The binder covered a patch of helices and loops on 3-dehydroquinate dehydratase, where exposed leucines and aromatic rings lay among asparagines and charged side chains. All structures and binding effects described here came from computed models of the complex, not from measurements.

Target sequence: MSSTILVIHGPNLNLLGKREPEVYGHLTLDNINRQLIAQAEQASITLDTFQSNWEGAIVDRIHQAQTEGVKLIIINPAALTHTSVALRDALLGVAIPFIEVHLSNVHAREAFRHHSYLSDKAIGVICGLGAKGYSFALDYAIEKIQPSNPN

Starting minibinder, 91 residues: NFLKRLQSPDVLKRLRNPEAAEEVVEEARENGLYSEFTEEVYRRYQEVVARLASGSGSGSEEELEEEIERLLILFLSAILDLAEIFGYYYN

Co-folded model of the target and the binder:
């Protein structure tokens, strides 16, 4: 099945909501993905999601996105943000516009997090807004790939 | 105190010492701050360190040292990301 928007989650994000959900909340990655799929469906857009811990698997998924005709990628590269030339090269190579997302405000964290291999080429960066950052990115993505209905 | 030490400005310099990196791995495991990804990054780190120490294999010493630094950044980011994912900072 072809998707118009692809959401990619990097290392360890599959563990969201797995520890003490009564204390830290019940929001899992699966819940985030289902909400995004539903949000896209309201705009008649097919959205696919992908998570991997492995750089090579993410690179391959980005290459496949070109073959599938994906129009925009939303990516949270997680730990790979600060080290992965390969992700950068893959995204530039397929020439699909992408939005970079982070759950936390990376600029308020450790100094090594202040550099991203993706942010200078992303069409935008959203950080520090938790899971809502994905929804905000998707709102923009939907508008970018299809105009709002004026009437 | 563990997370505080990992967030110090000189942590990457200290972790260039393989014994210090090993202690961090053991402490991360004890605190539940490790994953399959963290284990693989550490395994690759150990391989590069071994090659640098033996002088065998391809690549210059400079290239091996750059790879070690990238792996340490990836390793630290992964542990600290898990701490945030599991909520260690917020209670």
């Amino acid at each position: 099945m072809s998707s118009t928007i692809l959401v990619i989650h990097g290392p360890n994000l599959n563990l969201l909501g797995k520890r003490e959900p009564e204390v830290y909340g019940h929001l899992t990655l699966d819940n985030i993905n289902r909400q995004l799929i539903a949000q896209a469906e309201q705009a008649s857009i097919t959205l696919d999601t992908f998570q991997s811990n492995w750089e090579g698997a993410i690179v391959d998924r980005i290459h496949q996105a070109q073959t599938e005709g994906v129009k925009l990628i939303i990516i949270n590269p997680a730990a790979l943000t600060h080290t992965s030339v390969a992700l950068r090269d893959a995204l530039l190579g397929v020439a699909i516009p992408f939005i970079e997302v982070h759950l936390s405000n990376v600029h308020a964290r450790e100094a090594f997090r202040h550099h991203s291999y993706l942010s200078d080429k992303a069409i935008g960066v959203i950080c520090g807004l938790g899971a809502k950052g994905y929804s905000f990115a998707l709102d923009y993505a939907i508008e970018k790939i299809q105009p709002s209905n004026p009437n | 105190n563990f997370l505080k030490r990992l967030q110090s400005p000189d942590v990457l310099k200290r972790l260039r010492n393989p014994e210090a990196a090993e202690e961090v791995v053991e402490e991360a495991r004890e605190n539940g701050l490790y994953s399959e990804f963290t284990e693989e990054v550490y395994r690759r780190y150990q391989e590069v360190v071994a090659r640098l120490a033996s002088g065998s294999g391809s690549g210059s010493e400079e290239e091996l040292e750059e790879e070690i630094e990238r792996l340490l950044i990836l390793f630290l980011s992964a542990i600290l990301d898990l701490a945030e994912i599991f909520g260690y900072y917020y209670n």

The binder's fifth helix made most of the interface, running from the target's Thr83 and Phe112, past Ala79 and Arg113, to Asn12, Leu15 and Leu16. Its fourth helix lay against the target's Pro11, Asn53 and Trp54. Each design was built from and compared with the reference, the best sequence so far, which initially was the starting binder.

## Design 1: R70Y + L80I + E84Q

In the fifth helix, binder Arg70 grazed target Thr83, binder Leu80 rested on target Glu110 and Phe112, and binder Glu84 formed a salt bridge with target Arg109. Predicted affinity was essentially unchanged, and the reference stood.

The tyrosine packed against target Thr83, the isoleucine against Arg113, and the glutamine against Leu103 and Ser104, hydrogen-bonding to the latter. These gains may have offset the lost salt bridge and reduced coverage of Phe112.

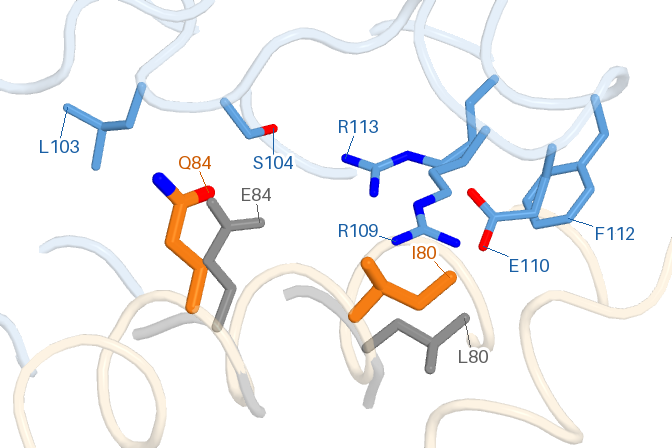
L80I and E84Q are shown with old side chains in gray, new ones in orange, and target residues, including Ser104, Arg109 and Arg113, in blue. These views use one predicted model apiece and draw its polar contacts as dashes; the text follows the consensus of the predictions, so the two can differ.

## Design 2: E36M + L82Q + I85H

Binder Glu36, in the fourth helix, lay against target Trp54. The binder's Leu82 and Ile85 both touched target Asn12, and the isoleucine also reached Leu15 and Leu16. Predicted affinity fell sharply.

No reliable binding arrangement emerged. Polar replacements for two aliphatic side chains plausibly suited the leucine-rich patch poorly, although no single substitution could be blamed.

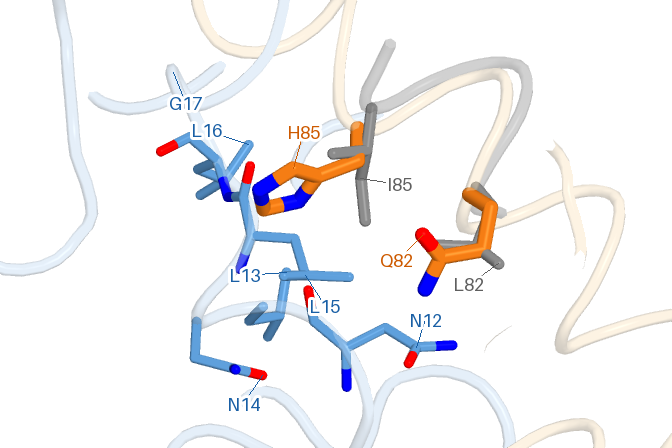
I85H and L82Q are overlaid on the reference pose near target Asn12, Leu15 and Leu16.

## Design 3: E36R + A78P + E84D

Binder Glu36 contacted target Trp54, binder Ala78 brushed target Asn12 and Ala79, and binder Glu84 paired with target Arg109. The result was a large fall in predicted affinity.

The binder could not be placed with confidence. Proline lacks the amide hydrogen that a helix needs, so it may have distorted the main binding helix, though the other substitutions could have contributed.

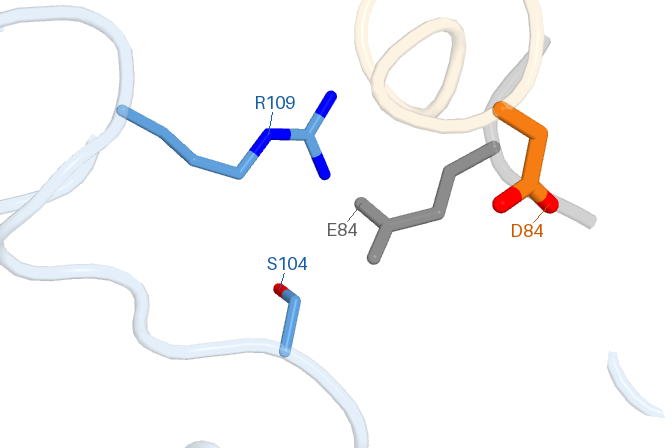
E84D is overlaid on the reference pose beside target Ser104 and Arg109.

## Design 4: N31M + A78G + Y89P

Binder Asn31, in the third helix, had no consistent target contact. Binder Ala78 only skimmed target Asn12 and Ala79, as did Tyr89, in the binder's terminal loop, with target Arg109 and Glu110. Predicted affinity rose, and all three substitutions entered the reference.

Binder Met31 gained a backbone hydrogen bond with target Arg19. The glycine kept alanine's light contacts, and the proline made no steady ones. Binder Phe37 left target Trp54, and binder Ile85 left target Leu15. The new bond or a subtle reseating of the helices may have helped, but the substitutions were never separated.

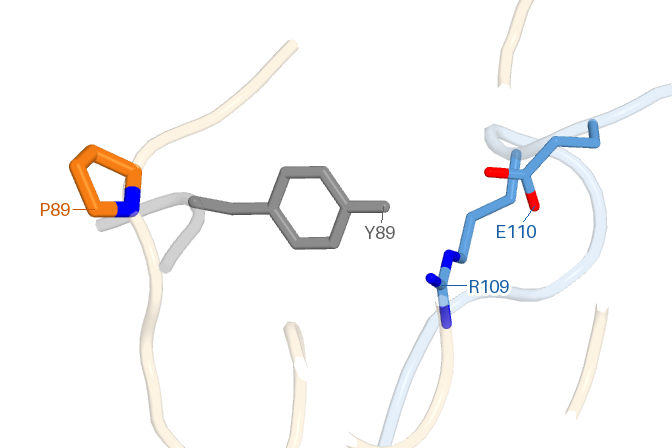
Y89P is shown with target Arg109 and Glu110.

## Design 5: S77E + E84D

Binder Ser77 sat against target Ala79 and Phe112, while binder Glu84 now only grazed target Ser104 and Arg109. Predicted affinity held about level, so neither substitution was kept.

The new glutamate retained serine's packing and added a hydrogen bond to target His82 and a salt bridge to Arg113. The aspartate paired with target Arg109, but binder Asp81 lost its own bridge to that arginine. Exchanging partners and stripping water from charged groups may have cancelled the gains.

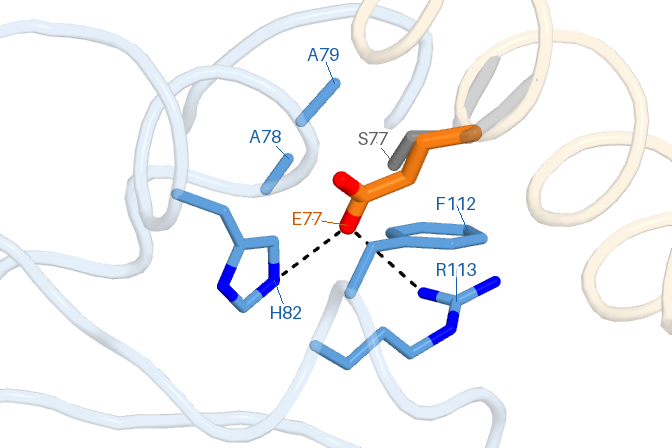
S77E is shown among target Ala79, His82, Phe112 and Arg113.

## Design 6: Q7K + F37Y + E40L

Binder Gln7, in the first helix, hydrogen-bonded to target Glu110. Binder Phe37 nestled among target Pro11, Asn12, Asn53 and Ala79, and binder Glu40 lay on target Trp54. Predicted affinity dropped steeply.

The lysine formed a salt bridge with Glu110, and the leucine stayed on Trp54. The tyrosine touched Trp54 but lost Asn12 and Ala79, suggesting that its extra hydroxyl did not fit where phenylalanine had sat.

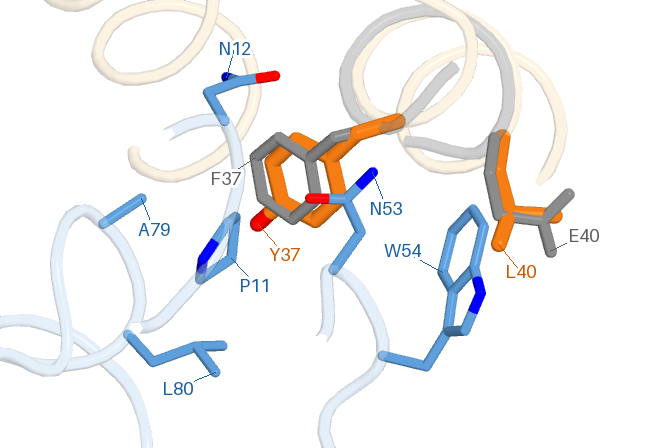
F37Y and E40L are shown with target Pro11, Asn12, Asn53 and Trp54.

## Design 7: F37M + L74F + L80I

Binder Phe37 occupied the site beside target Pro11, and binder Leu74 packed against target Ala79, Leu80 and Thr83. The binder's own Leu80 touched target Glu110 and Phe112, with a backbone hydrogen bond to Arg109. A large loss of predicted affinity followed.

The models gave no dependable pose. Since L80I had been tolerated in Design 1, albeit with different companions, removing the ring at binder position 37 or crowding position 74 seemed likelier causes.

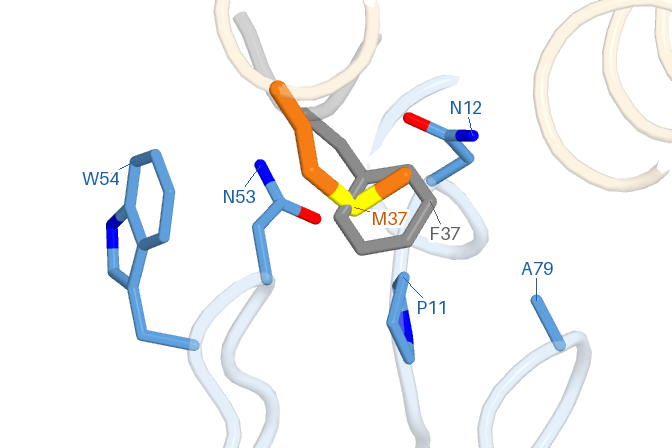
F37M is shown near target Pro11, Asn53 and Ala79.

## Design 8: S35T + D81A

Ser35, in a binder loop, hydrogen-bonded to target Asn12, and binder Asp81 bridged target Arg109 and Arg113. Predicted affinity fell far below that of the reference.

Threonine preserved the hydrogen bond, whereas alanine scarcely reached Arg113. Removing the carboxylate was the likely cause, and a new bridge from binder Glu84 to target Arg109 apparently could not compensate.

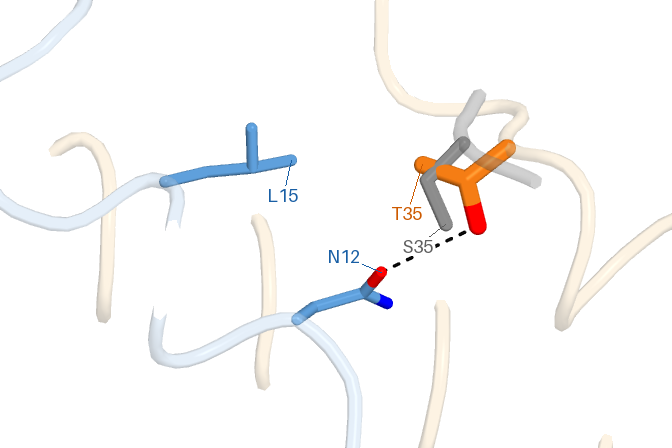
S35T is shown beside target Asn12 and Leu15.

## Design 9: E84P + I85L

Near the end of the fifth helix, binder Glu84 lightly touched target Ser104 and Arg109, and binder Ile85 packed against target Asn12 and Leu16. Predicted affinity fell.

Leucine kept both of isoleucine's partners, while proline only brushed Arg109. Binder Tyr90 even gained contacts with target Arg109 and Glu110. The contacts thus explained little, and backbone strain from proline was a reasonable suspect.

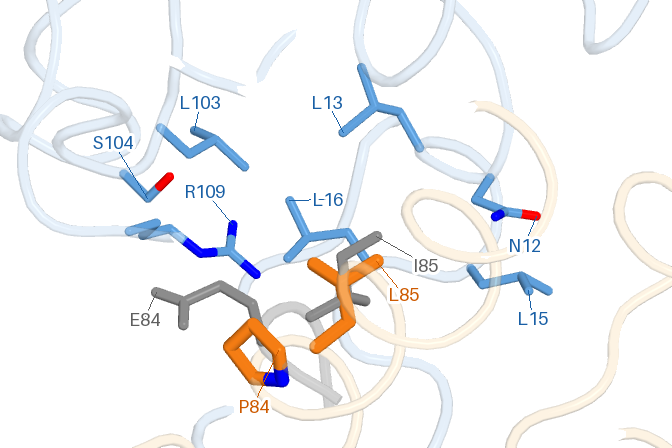
I85L and E84P are shown with target Asn12, Leu16, Ser104 and Arg109.

## Design 10: I73R + I85V + F86W

Binder Ile73 covered target Thr83 and Phe112, binder Ile85 met target Asn12 and Leu16, and binder Phe86 lay on target Leu15 and Arg19. Together the substitutions greatly lowered predicted affinity.

The arginine lost Thr83, and the shorter valine lost Asn12. Tryptophan added packing with target Tyr24 and a hydrogen bond to the Leu15 backbone, but poorer fit at the other two positions probably outweighed these.

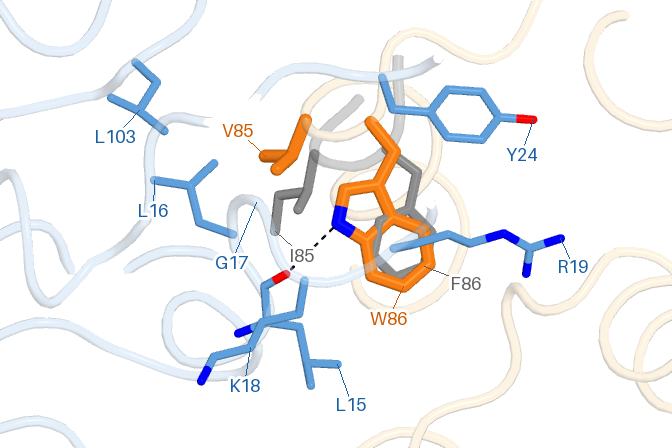
F86W and I85V are shown with target Leu15, Leu16, Arg19 and Tyr24.

## Design 11: F37V + S77G + G78K

The binder's Phe37 and Ser77 both packed against target Ala79, among other neighbours, and binder Gly78 lay just within reach of target Asn12 and Ala79. Predicted affinity fell heavily.

No trustworthy complex was obtained. Valine may have left a gap, glycine may have loosened the helix, and lysine probably lacked room where only alanine or glycine had fitted.

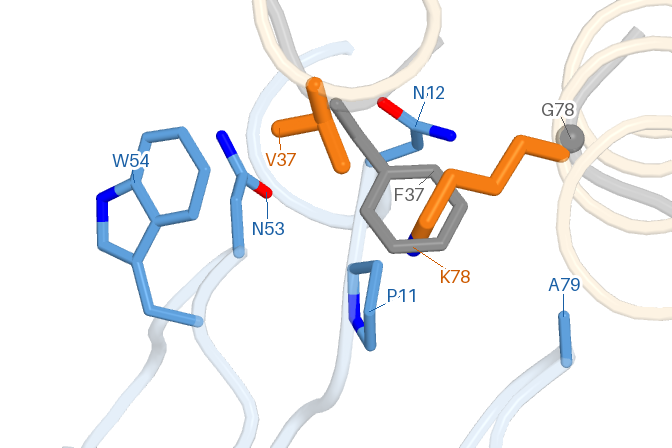
F37V and G78K are shown near target Pro11, Asn12 and Ala79.

## Design 12: V48A + I85M

Binder Val48, in the fourth helix, made no lasting target contact, while binder Ile85 touched target Asn12 and Leu16. Predicted affinity rose, and this design became the reference.

Methionine kept both contacts and added target Leu13, while binder Leu82 gained target Leu15. The longer, flexible side chain probably followed the leucine patch better than branched isoleucine, although an indirect contribution from V48A could not be excluded.

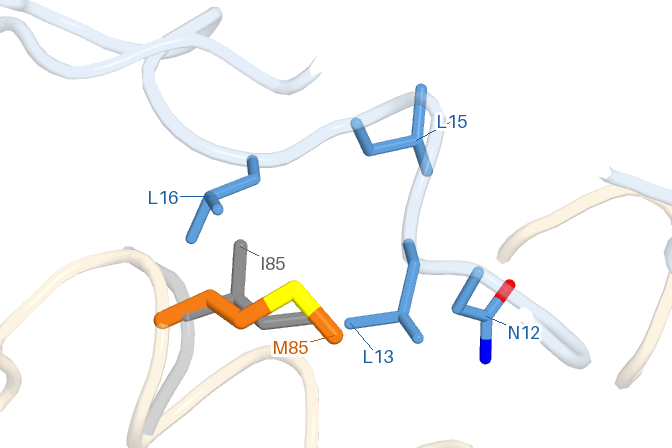
I85M is shown with target Asn12, Leu13, Leu15 and Leu16.

## Design 13: L74S + L82I + Y88M

Binder Leu74 sat on target Ala79, Leu80 and Thr83, and binder Leu82 on target Asn12 and Leu15. Tyr88, in the binder's terminal loop, grazed target Arg19. There was a steep fall in predicted affinity.

Isoleucine kept the same partners, and methionine brushed target Tyr24. Serine, however, made only faint contact with Ala79 and Thr83, pointing to lost hydrophobic packing at binder position 74 as the likely cost.

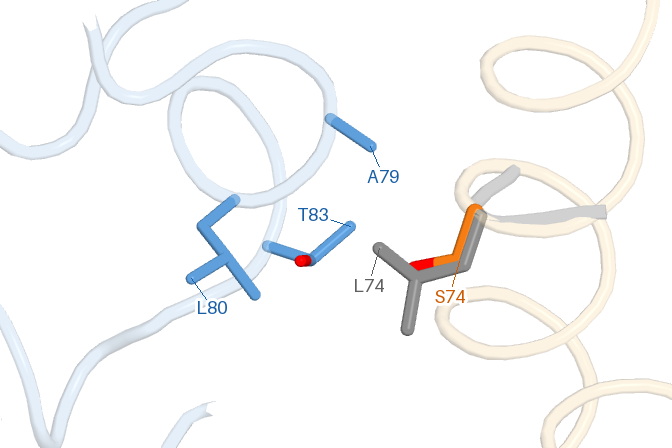
L74S is shown facing target Ala79, Leu80 and Thr83.

## Design 14: E36Q + F37I + L80R

Binder Glu36 touched target Trp54, binder Phe37 filled its site by target Pro11 and Asn53, and binder Leu80 rested on target Glu110. Predicted affinity was much lower.

The binder's position became uncertain. Every design replacing its Phe37 had fared badly, which suggested a need for that flat, nonpolar ring, though each had carried other substitutions too.

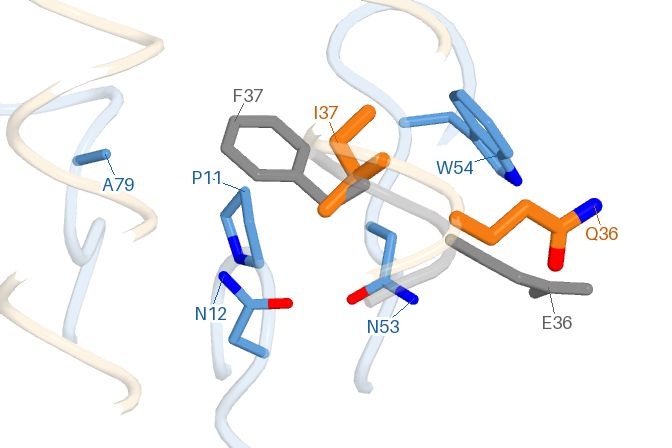
F37I and E36Q are shown with target Pro11, Asn53 and Trp54.

## Design 15: I73S + D81Q + F86V

Binder Ile73 packed against target Thr83 and Phe112, binder Asp81 paired with target Arg113, and binder Phe86 covered target Leu15 and Arg19. Predicted affinity declined sharply.

Serine hardly reached isoleucine's partners, and valine lost Leu15. Glutamine exchanged the salt bridge for a hydrogen bond to the backbone of target Pro11. Binder Glu84 took over the pairing with Arg113, but seemingly could not make up for the missing charge and nonpolar bulk.

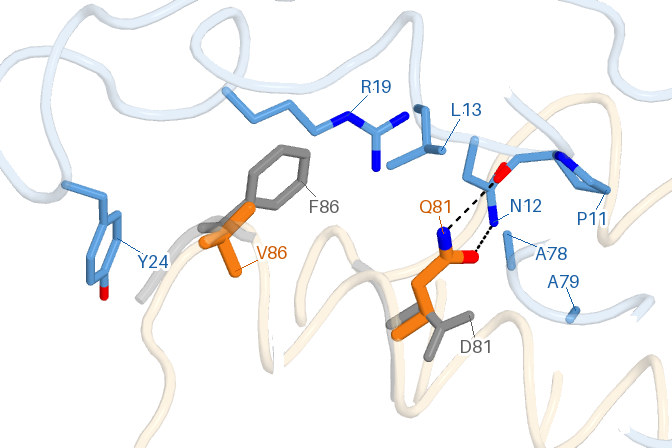
D81Q and F86V are shown with target Pro11, Arg19 and Ala79.

## Design 16: A53K + G55S + M85N

The binder's Ala53 and Gly55, in the fourth helix and the following loop, had no steady target contacts. Binder Met85 lay across target Asn12, Leu13 and Leu16. This combination lowered predicted affinity.

The lysine and serine remained off the interface, and asparagine retained only Leu16. A short polar amide was probably a poor match for the leucines, consistent with Design 12.

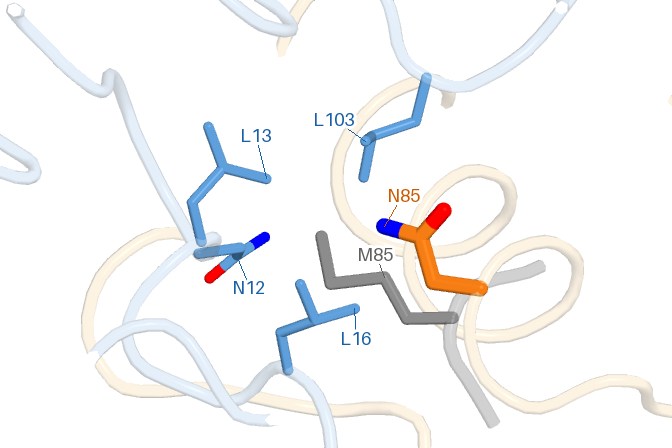
M85N is shown near target Asn12, Leu13 and Leu16.

## Design 17: E40L + Y88F

Binder Glu40 lay against target Trp54, and binder Tyr88 skimmed target Arg19. Predicted affinity went down.

Leucine still contacted Trp54, and phenylalanine lightly touched target Tyr24, so the contacts offered no clear explanation. Both designs containing E40L had lost ground, but neither isolated it.

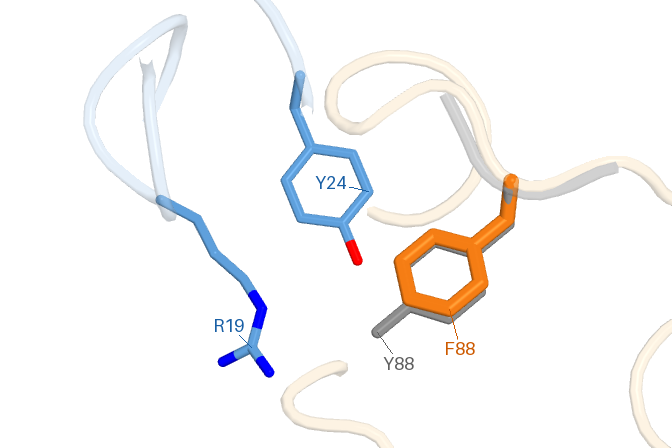
Y88F is shown with target Arg19 and Tyr24.

## The resulting binder and the target's preferences

Design 12 was the best overall. It carried N31M + V48A + A78G + I85M + Y89P, had a confidently modelled interface, and far exceeded the starting binder in predicted affinity.

Final sequence: NFLKRLQSPDVLKRLRNPEAAEEVVEEAREMGLYSEFTEEVYRRYQEAVARLASGSGSGSEEELEEEIERLLILFLSGILDLAEMFGYPYN

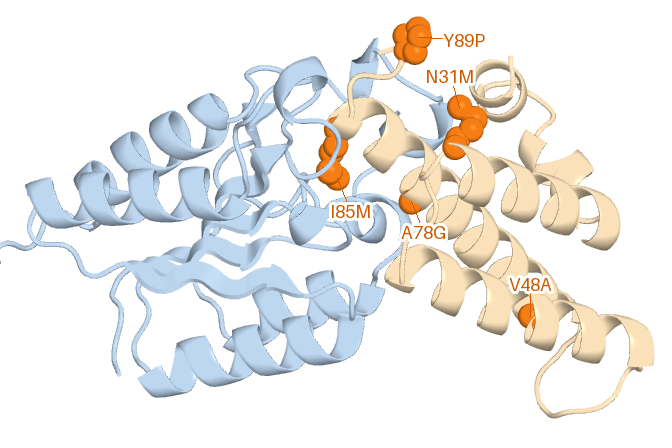
The final complex is shown with the target in pale blue, the binder in pale orange, and side chains that differ from the start as orange spheres.

Because substitutions always came in groups, the preferences of single positions remained inferences. The predictions favored a largely hydrophobic helix face, with binder Ile73 and Leu74 around target Thr83, binder Leu82 and Phe86 on target Leu15, and a long, flexible methionine at binder position 85 reaching target Leu13 and Leu16. They also favored an aspartate at binder position 81 opposite target Arg113, a phenylalanine at position 37 beside target Pro11, and a very small residue at position 78.

Binder positions 70, 77, 80 and 84 tolerated some variation, although extra polar contacts there brought no net predicted gain. The models argued against prolines within the binding helix, bulk at position 78, loss of the charge at 81, replacement of Phe37, and smaller or polar side chains at the hydrophobic anchors.